Interviewer: What surface of the target does the binder cover?

Designer: A largely helical face of a ribosomal subunit interface protein from Burkholderiales, possibly just one domain of it. The binder is a nanobody. All structures and outcomes here are computed, with each change judged from a predicted interface rather than measured.

Interviewer: The target sequence is MQVLLNTDTHIDGRKGMAEHLETVVKEAMHRFGEHVTRVEAHVTDTVSHAKPNPDDIVCTLEARLSKFEPVVVKDHAPNAHQAIQGAVAKLKRAVATAIEKHDTRRSPAPELPSDTDEA

The starting nanobody, numbered sequentially along its chain, is QVQLVESGGGLVQPRGSLRLSCAASGFTSSIGAMSWYRQAPGKEREMVSTIYIFYDETNYSDSVKGRFTISRDNAKNTVYLHMNSLKPEDTAVYYCNAELLSGNPWGQGTQVTVSS

Backbone model:
């Protein structure tokens, strides 16, 4: 699974942000196995005021699924750490829901557990 | 599973110093942040300090800024709260908290008492 980061040049700690994102996305998506092929993150500061960083850091995550349409989530927070943590938690729930709708519920035949087992 | 064990609390005189430790073990996912909270009798639990692991950034409540310092050791399994210039209002149970994607476990707490 690929993890890609695009970020605003004004956000401090880009090396730490890339490590943070890769670590927590891989942890969150691990149980979905091969269903998730890529996660792309966009982390931006949405406030252009002279005031020091209020709470307008936005993390947008797009998960590409091998058999389904992409899942997109976002979260706002006062800093990159919190925005990433919130967005990844949302992504985990949204991907789980998307896979559940298309696997077990739509195919009552027993074979689906062998093809759709979480790894 | 995740266990947080605080230590280093005790009775101390005003303007004294104390170092709290929080050892983390048993975690199966990465820890993104570690925090100290405190709760005095009859009061709400309040944030004291946080360290963001991937950023090596720290944050402090206004009431402790300049007096307390959060740090972690190089093994990343233990955080410390260095408390200086202690005041009677710092008397509380101090709790360690860890942030994981799977949850935010708490330690059992360690008592700090600053004599008046």
């Amino acid at each position: 699974m690929q993890v890609l980061l695009n970020t605003d040049t004004h956000i401090d700690g880009r090396k730490g942000m890339a490590e943070h994102l890769e670590t927590v996305v891989k942890e969150a998506m691990h149980r979905f196995g091969e269903h998730v092929t890529r996660v792309e993150a966009h982390v931006t500061d949405t406030v252009s005021h002279a005031k020091p960083n209020p709470d307008d850091i936005v993390c947008t995550l797009e998960a590409r699924l091998s058999k389904f349409e992409p899942v997109v989530v976002k979260d706002h927070a006062p800093n990159a750490h919190q925005a990433i943590q919130g967005a990844v938690a949302k992504l985990k729930r949204a991907v789980a829901t998307a896979i559940e709708k298309h696997d077990t519920r739509r195919s009552p035949a027993p074979e689906l557990p062998s093809d759709t087992d979480e790894a | 599973q995740v266990q947080l064990v605080e230590s280093g609390g005790g009775l101390v005189q005003p303007r004294g110093s104390l170092r709290l430790s929080c050892a983390a073990s048993g975690f199966t996912s990465s820890i993104g942040a570690m925090s100290w909270y405190r709760q005095a009798p009859g009061k709400e639990r309040e944030m004291v300090s946080t360290i963001y692991i991937f950023y090596d950034e720290t944050n402090y409540s206004d009431s402790v800024k300049g007096r307390f310092t959060i740090s972690r050791d190089n093994a990343k399994n233990t955080v410390y709260l260095h408390m200086n210039s202690l005041k009677p209002e710092d008397t509380a149970v101090y709790y360690c908290n860890a942030e994981l994607l799977s949850g935010n476990p708490w330690g059992q707490g360690t008592q700090v008492t600053v004599s008046s």

How do they meet?

Designer: The binder's CDR1 reaches target E27, CDR2 lies against the stretch from M17 to T23 and against A80 and H81, and CDR3 spans both helical stretches, from V24 to V88.

Interviewer: What does Y52G do, in CDR2?

Designer: It is predicted to be very harmful. The binder's Y52 rests against target H81, and with glycine there is no reliable pose. The ring probably supports that histidine, and glycine may also loosen the loop.

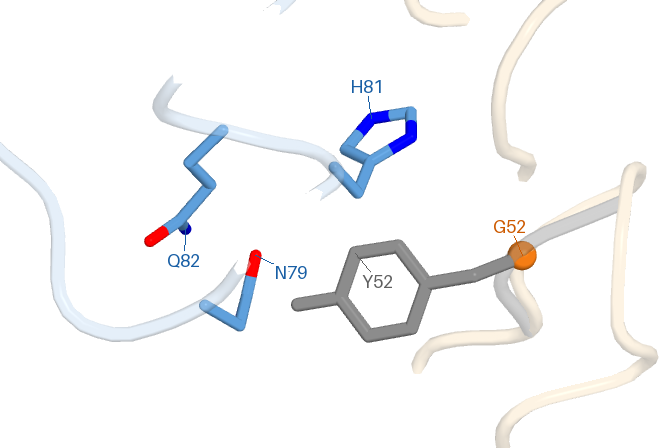
Y52G overlaid on the earlier pose near target N79, H81 and Q82, with the old side chain gray, the new orange and target residues blue. The close-ups each come from a single predicted structure, whose polar contacts are dashed; the description keeps to bonds found in a majority of the models.

Interviewer: And S30R, Y55H, E99L and L101I together?

Designer: The calculation strongly disfavors them and finds no convincing complex. Originally, binder S30 hydrogen-bonds to target E27, Y55 nestles among M17, H20, A80 and H81 while bonding to H20, E99 bonds to H81 and Q85, and L101 covers V24, A28 and V88. With all four altered, the blame can't be assigned.

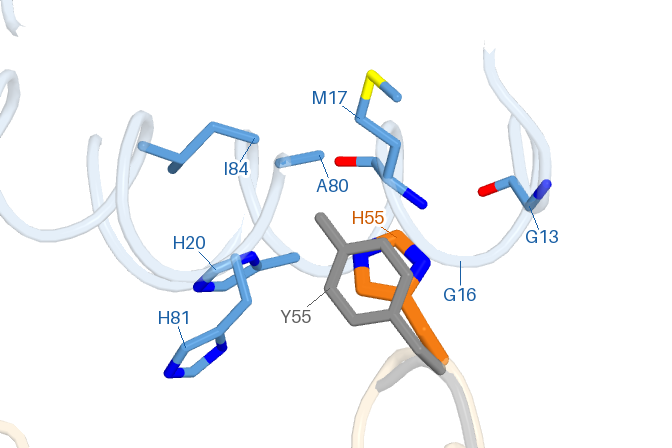
Y55H overlaid on the earlier pose, with target M17, H20, A80 and H81.

Interviewer: What about S30H, Y55N, E99L and L101R?

Designer: That design is far less likely to bind, by the model, and its placement is uncertain. Leucine at 99 cannot make glutamate's side-chain hydrogen bonds, and arginine at 101 puts a charge where leucine met nonpolar target residues. Either could contribute, as could the other changes.

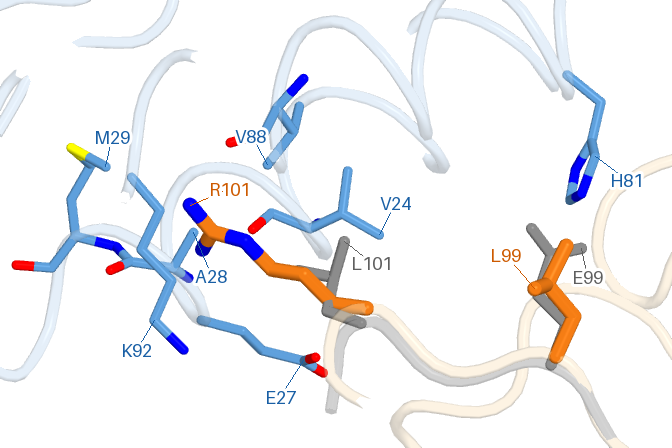
L101R and E99L overlaid on the earlier pose, with target V24, A28, H81 and V88.

Interviewer: How do S29P, S30H, Y55P and L101S fare?

Designer: They are predicted to be very harmful, leaving no dependable pose. Binder S29 only grazed target E27, but the other three made substantial contacts. The prolines may also distort CDR1 and CDR2.

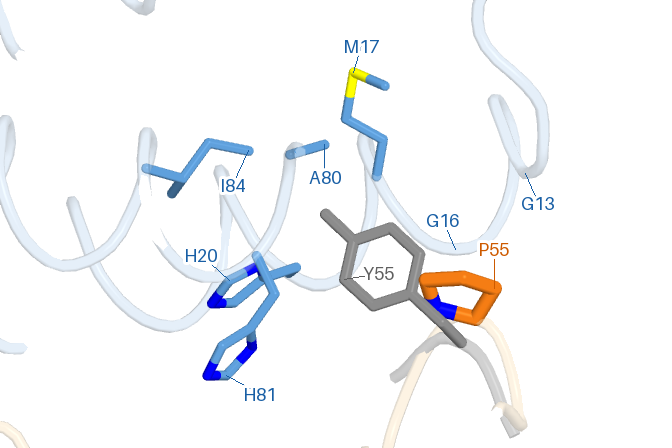
Y55P overlaid on the earlier pose, with target M17, H20, A80 and H81.

Interviewer: What happens with S102H, in CDR3?

Designer: It is disfavored by the calculation. Serine had no consistent partner, histidine merely brushes target K92, and the neighboring L101 loses target V24. In this setting the new contact seems too faint to pay for the shift.

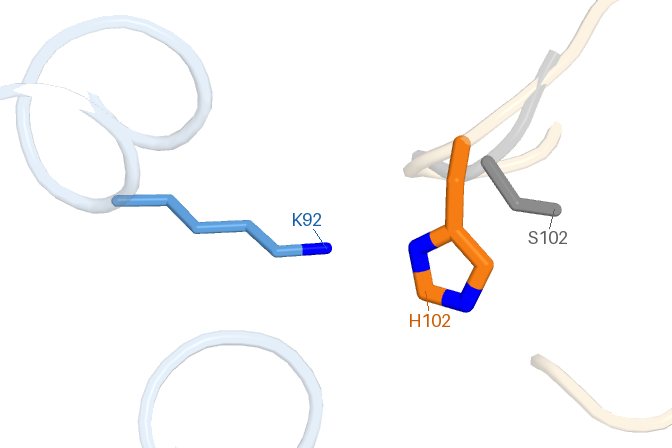
S102H beside target K92.

Interviewer: And F54S, in CDR2?

Designer: By the model, binding becomes much less likely. The binder's F54 lies across target E19, H20 and T23, while the serine design has no trustworthy pose. A small polar group presumably can't cover that stretch of helix.

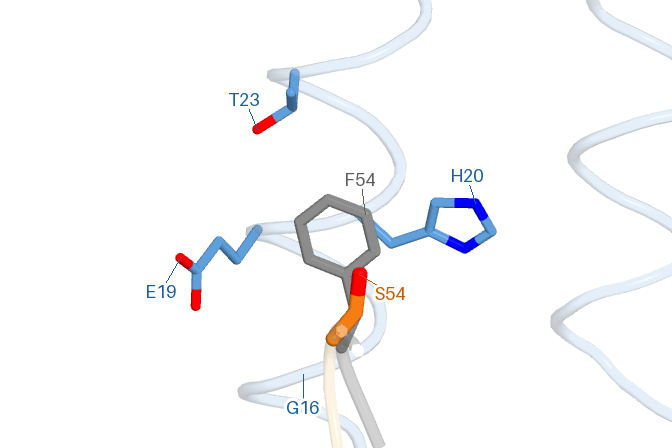
F54S overlaid on the earlier pose, with target E19, H20 and T23.

Interviewer: What does S30R do alone?

Designer: It is predicted to be harmful. Serine holds target E27 through both backbone and side chain. Arginine instead forms a salt bridge with E19 and leans on T23. Binder S29 and L101 pick up contacts with E27, but these apparently don't replace the short, close grip.

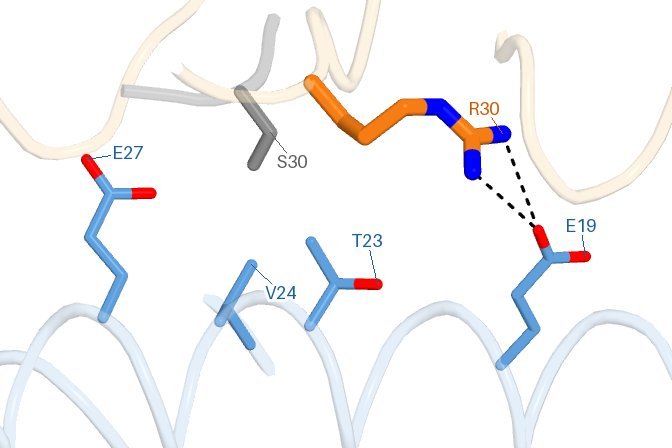
S30R with target E19, T23 and E27.

Interviewer: Suppose we combine S29Y, A33V, Y55V and L100I?

Designer: The calculation heavily disfavors that, and no clear pose emerges. Binder S29, A33 and L100 only skimmed target E27, H81 and Q85, respectively. Losing the well-connected Y55 ring is the natural suspect, though this design doesn't isolate it.

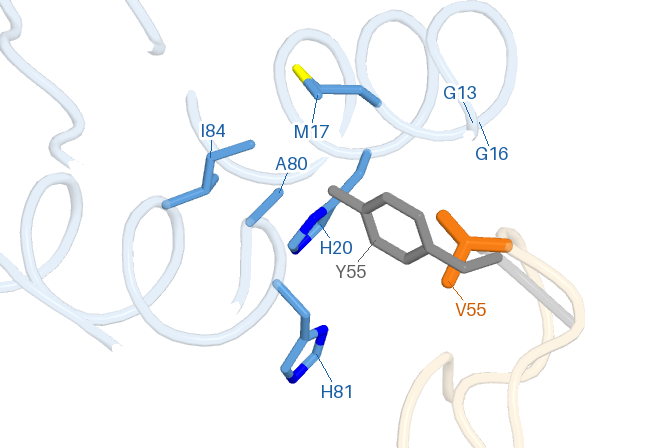
Y55V overlaid on the earlier pose, with target M17, H20, A80 and H81.

Interviewer: What about G32S, in CDR1?

Designer: It is predicted to be helpful, and this design becomes the current lead. Glycine hardly reached target H81, whereas serine hydrogen-bonds to Q85. Binder Y55 loses target A80, but tying CDR1 to another helix appears to outweigh that.

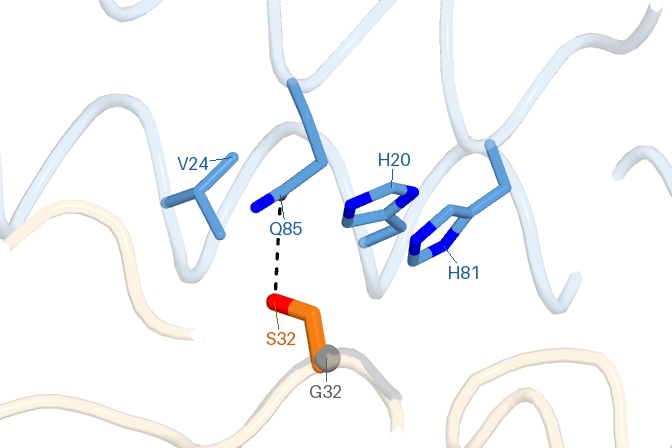
G32S with target H20, V24, H81 and Q85.

Interviewer: With S32 in place, what does I53R do?

Designer: It is predicted to be harmless, with no real gain, so the current lead stays. Isoleucine at this CDR2 position had no stable contact, and arginine just grazes target T23. Binder S30 loses its backbone bond to E27 at little apparent cost.

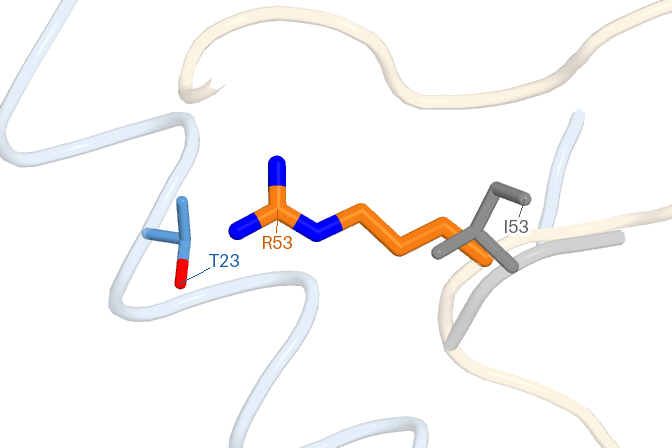
I53R beside target T23.

Interviewer: And S32F, I53R, S102H and G103L as a set?

Designer: That design is favored by the calculation, and all four changes carry forward into the current lead. Binder F32 trades serine's hydrogen bond for packing against target H20, T23, V24 and Q85, plausibly filling space between the helices. H102 now rests on K92 and hydrogen-bonds to it, while R53 and L103 have no lasting contacts. Y55 regains A80, and L101 leaves V24 and V88 but gains E27. No single change can claim the credit, and S102H was disfavored alone, so context seems to matter.

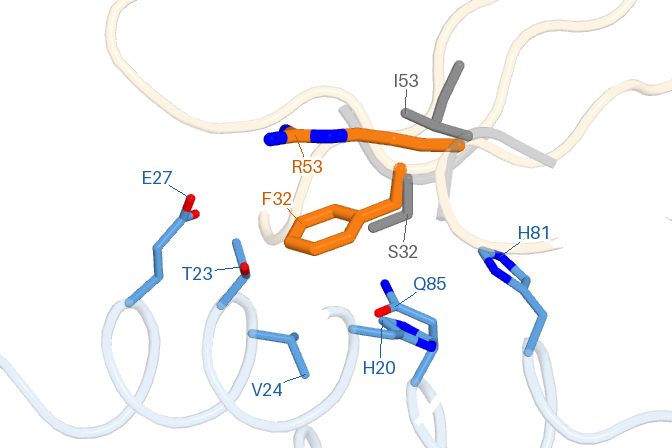
S32F and I53R with target H20, T23, V24 and Q85.

Interviewer: What does Y55F do to the current lead?

Designer: It makes binding far less likely, by the model, with no reliable pose. Phenylalanine keeps the ring and lacks only the hydroxyl. That suggests the hydrogen bond to target H20 matters alongside the packing.

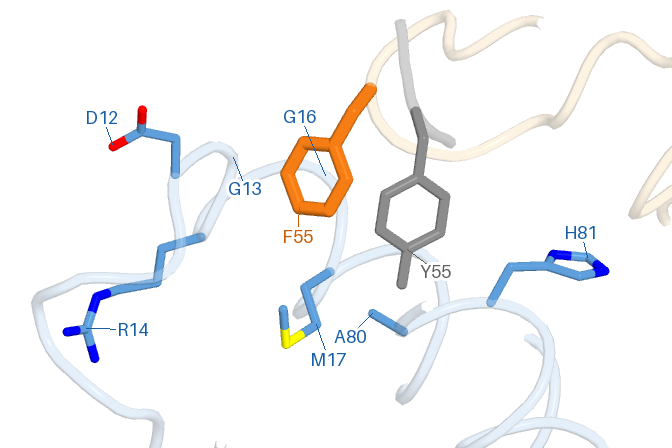
Y55F overlaid on the earlier pose, with target M17, A80 and H81.

Interviewer: How about Y55V, E57T, N59D and L101V?

Designer: They are strongly disfavored by the calculation. The binder moves to a different pose. V55 meets target H30, and T57 and D59 graze it, where E57 and N59 had grazed N79. V101 leaves E27 and A28 for A96, T97 and E100. Shrinking two interface side chains may leave too little to hold the original site.

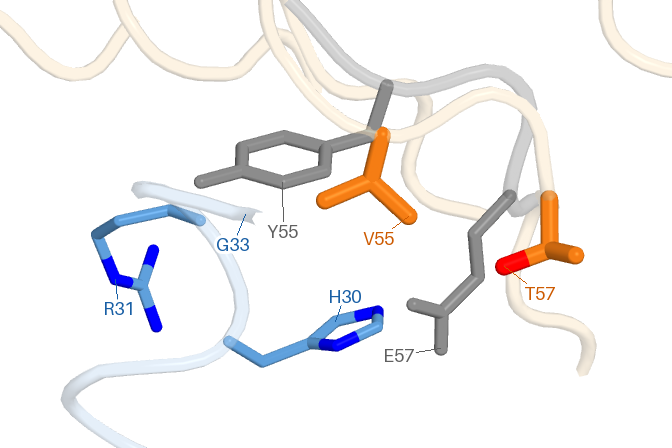
Y55V and E57T, with the old binder overlaid on the new pose near target H30, R31 and G33.

Interviewer: What about F32Q, R53I, D56G and L103G?

Designer: The set is predicted to be very harmful. Binder Q32 keeps target V24 and Q85, even hydrogen-bonding to Q85, but gives up H20 and T23. S30 also loses both bonds to E27. Those losses may explain the drop. The other three positions have no consistent contacts before or after, though they could affect loop shape.

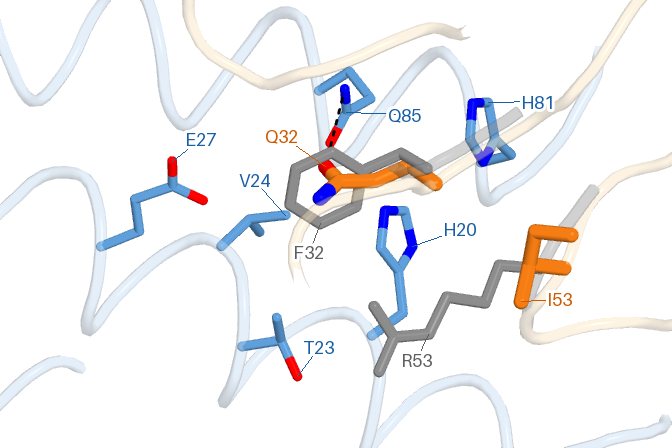
F32Q and R53I with target H20, T23, V24, E27 and Q85.

Interviewer: And S30R, Y55L, E57R and L101A?

Designer: By the model, that design is much less likely to bind, and it finds no settled position. S30R was already disfavored alone, leucine lacks Y55's ring and hydroxyl, and alanine offers less surface to target E27 and A28. E57 only brushed N79, so its role is unclear.

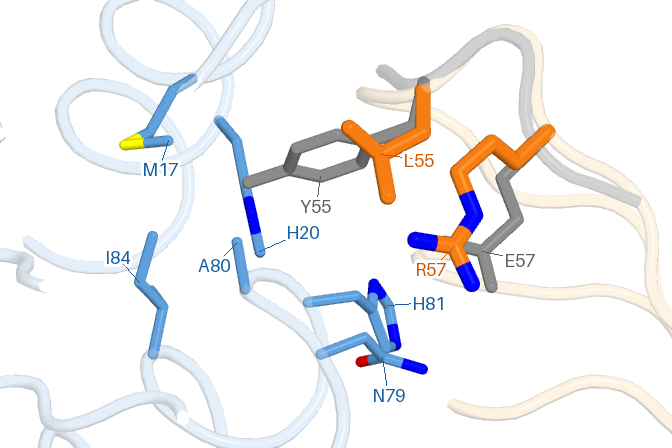
Y55L and E57R overlaid on the earlier pose, with target M17, H20, N79 and H81.

Interviewer: What does F54H do?

Designer: The calculation strongly disfavors it and gives no credible pose. Histidine is aromatic, but smaller and more polar. Taken with F54S, this suggests the patch at target E19, H20 and T23 prefers a large nonpolar ring.

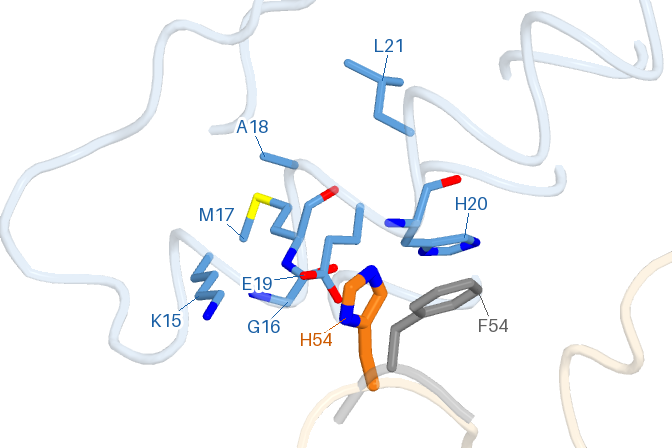
F54H overlaid on the earlier pose, with target G16, E19 and H20.

Interviewer: Which design is best overall?

Designer: The one carrying G32F, I53R, S102H and G103L relative to the start. By the model it is far more likely to bind than the starting nanobody, and its interface is confidently predicted.

Its sequence is QVQLVESGGGLVQPRGSLRLSCAASGFTSSIFAMSWYRQAPGKEREMVSTIYRFYDETNYSDSVKGRFTISRDNAKNTVYLHMNSLKPEDTAVYYCNAELLHLNPWGQGTQVTVSS

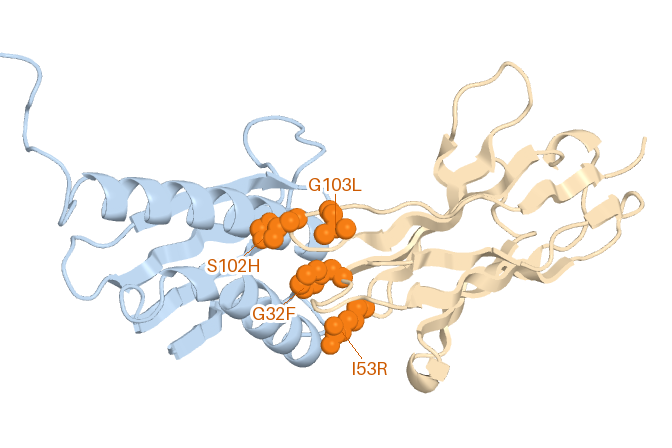
The final complex, target pale blue and binder pale orange, with side chains that differ from the start as orange spheres.

Interviewer: So what does this target want from a binder?

Designer: The predictions favor aromatic rings along its helices: binder Y52 on target H81, F54 across E19, H20 and T23, and Y55 among M17, H20, A80 and H81, with its hydroxyl intact. They also favor a small hydrogen-bonding S30 at target E27. F32 between the helices and H102 at K92 are favored as part of a set. The best design keeps E99 bonded to H81 and Q85, and L101 against E27 and A28, though neither was changed alone. Position 53 tolerates isoleucine or arginine. The predictions argue against shrinking the CDR2 rings, making position 54 polar, putting arginine at 30, or replacing several established contacts at once.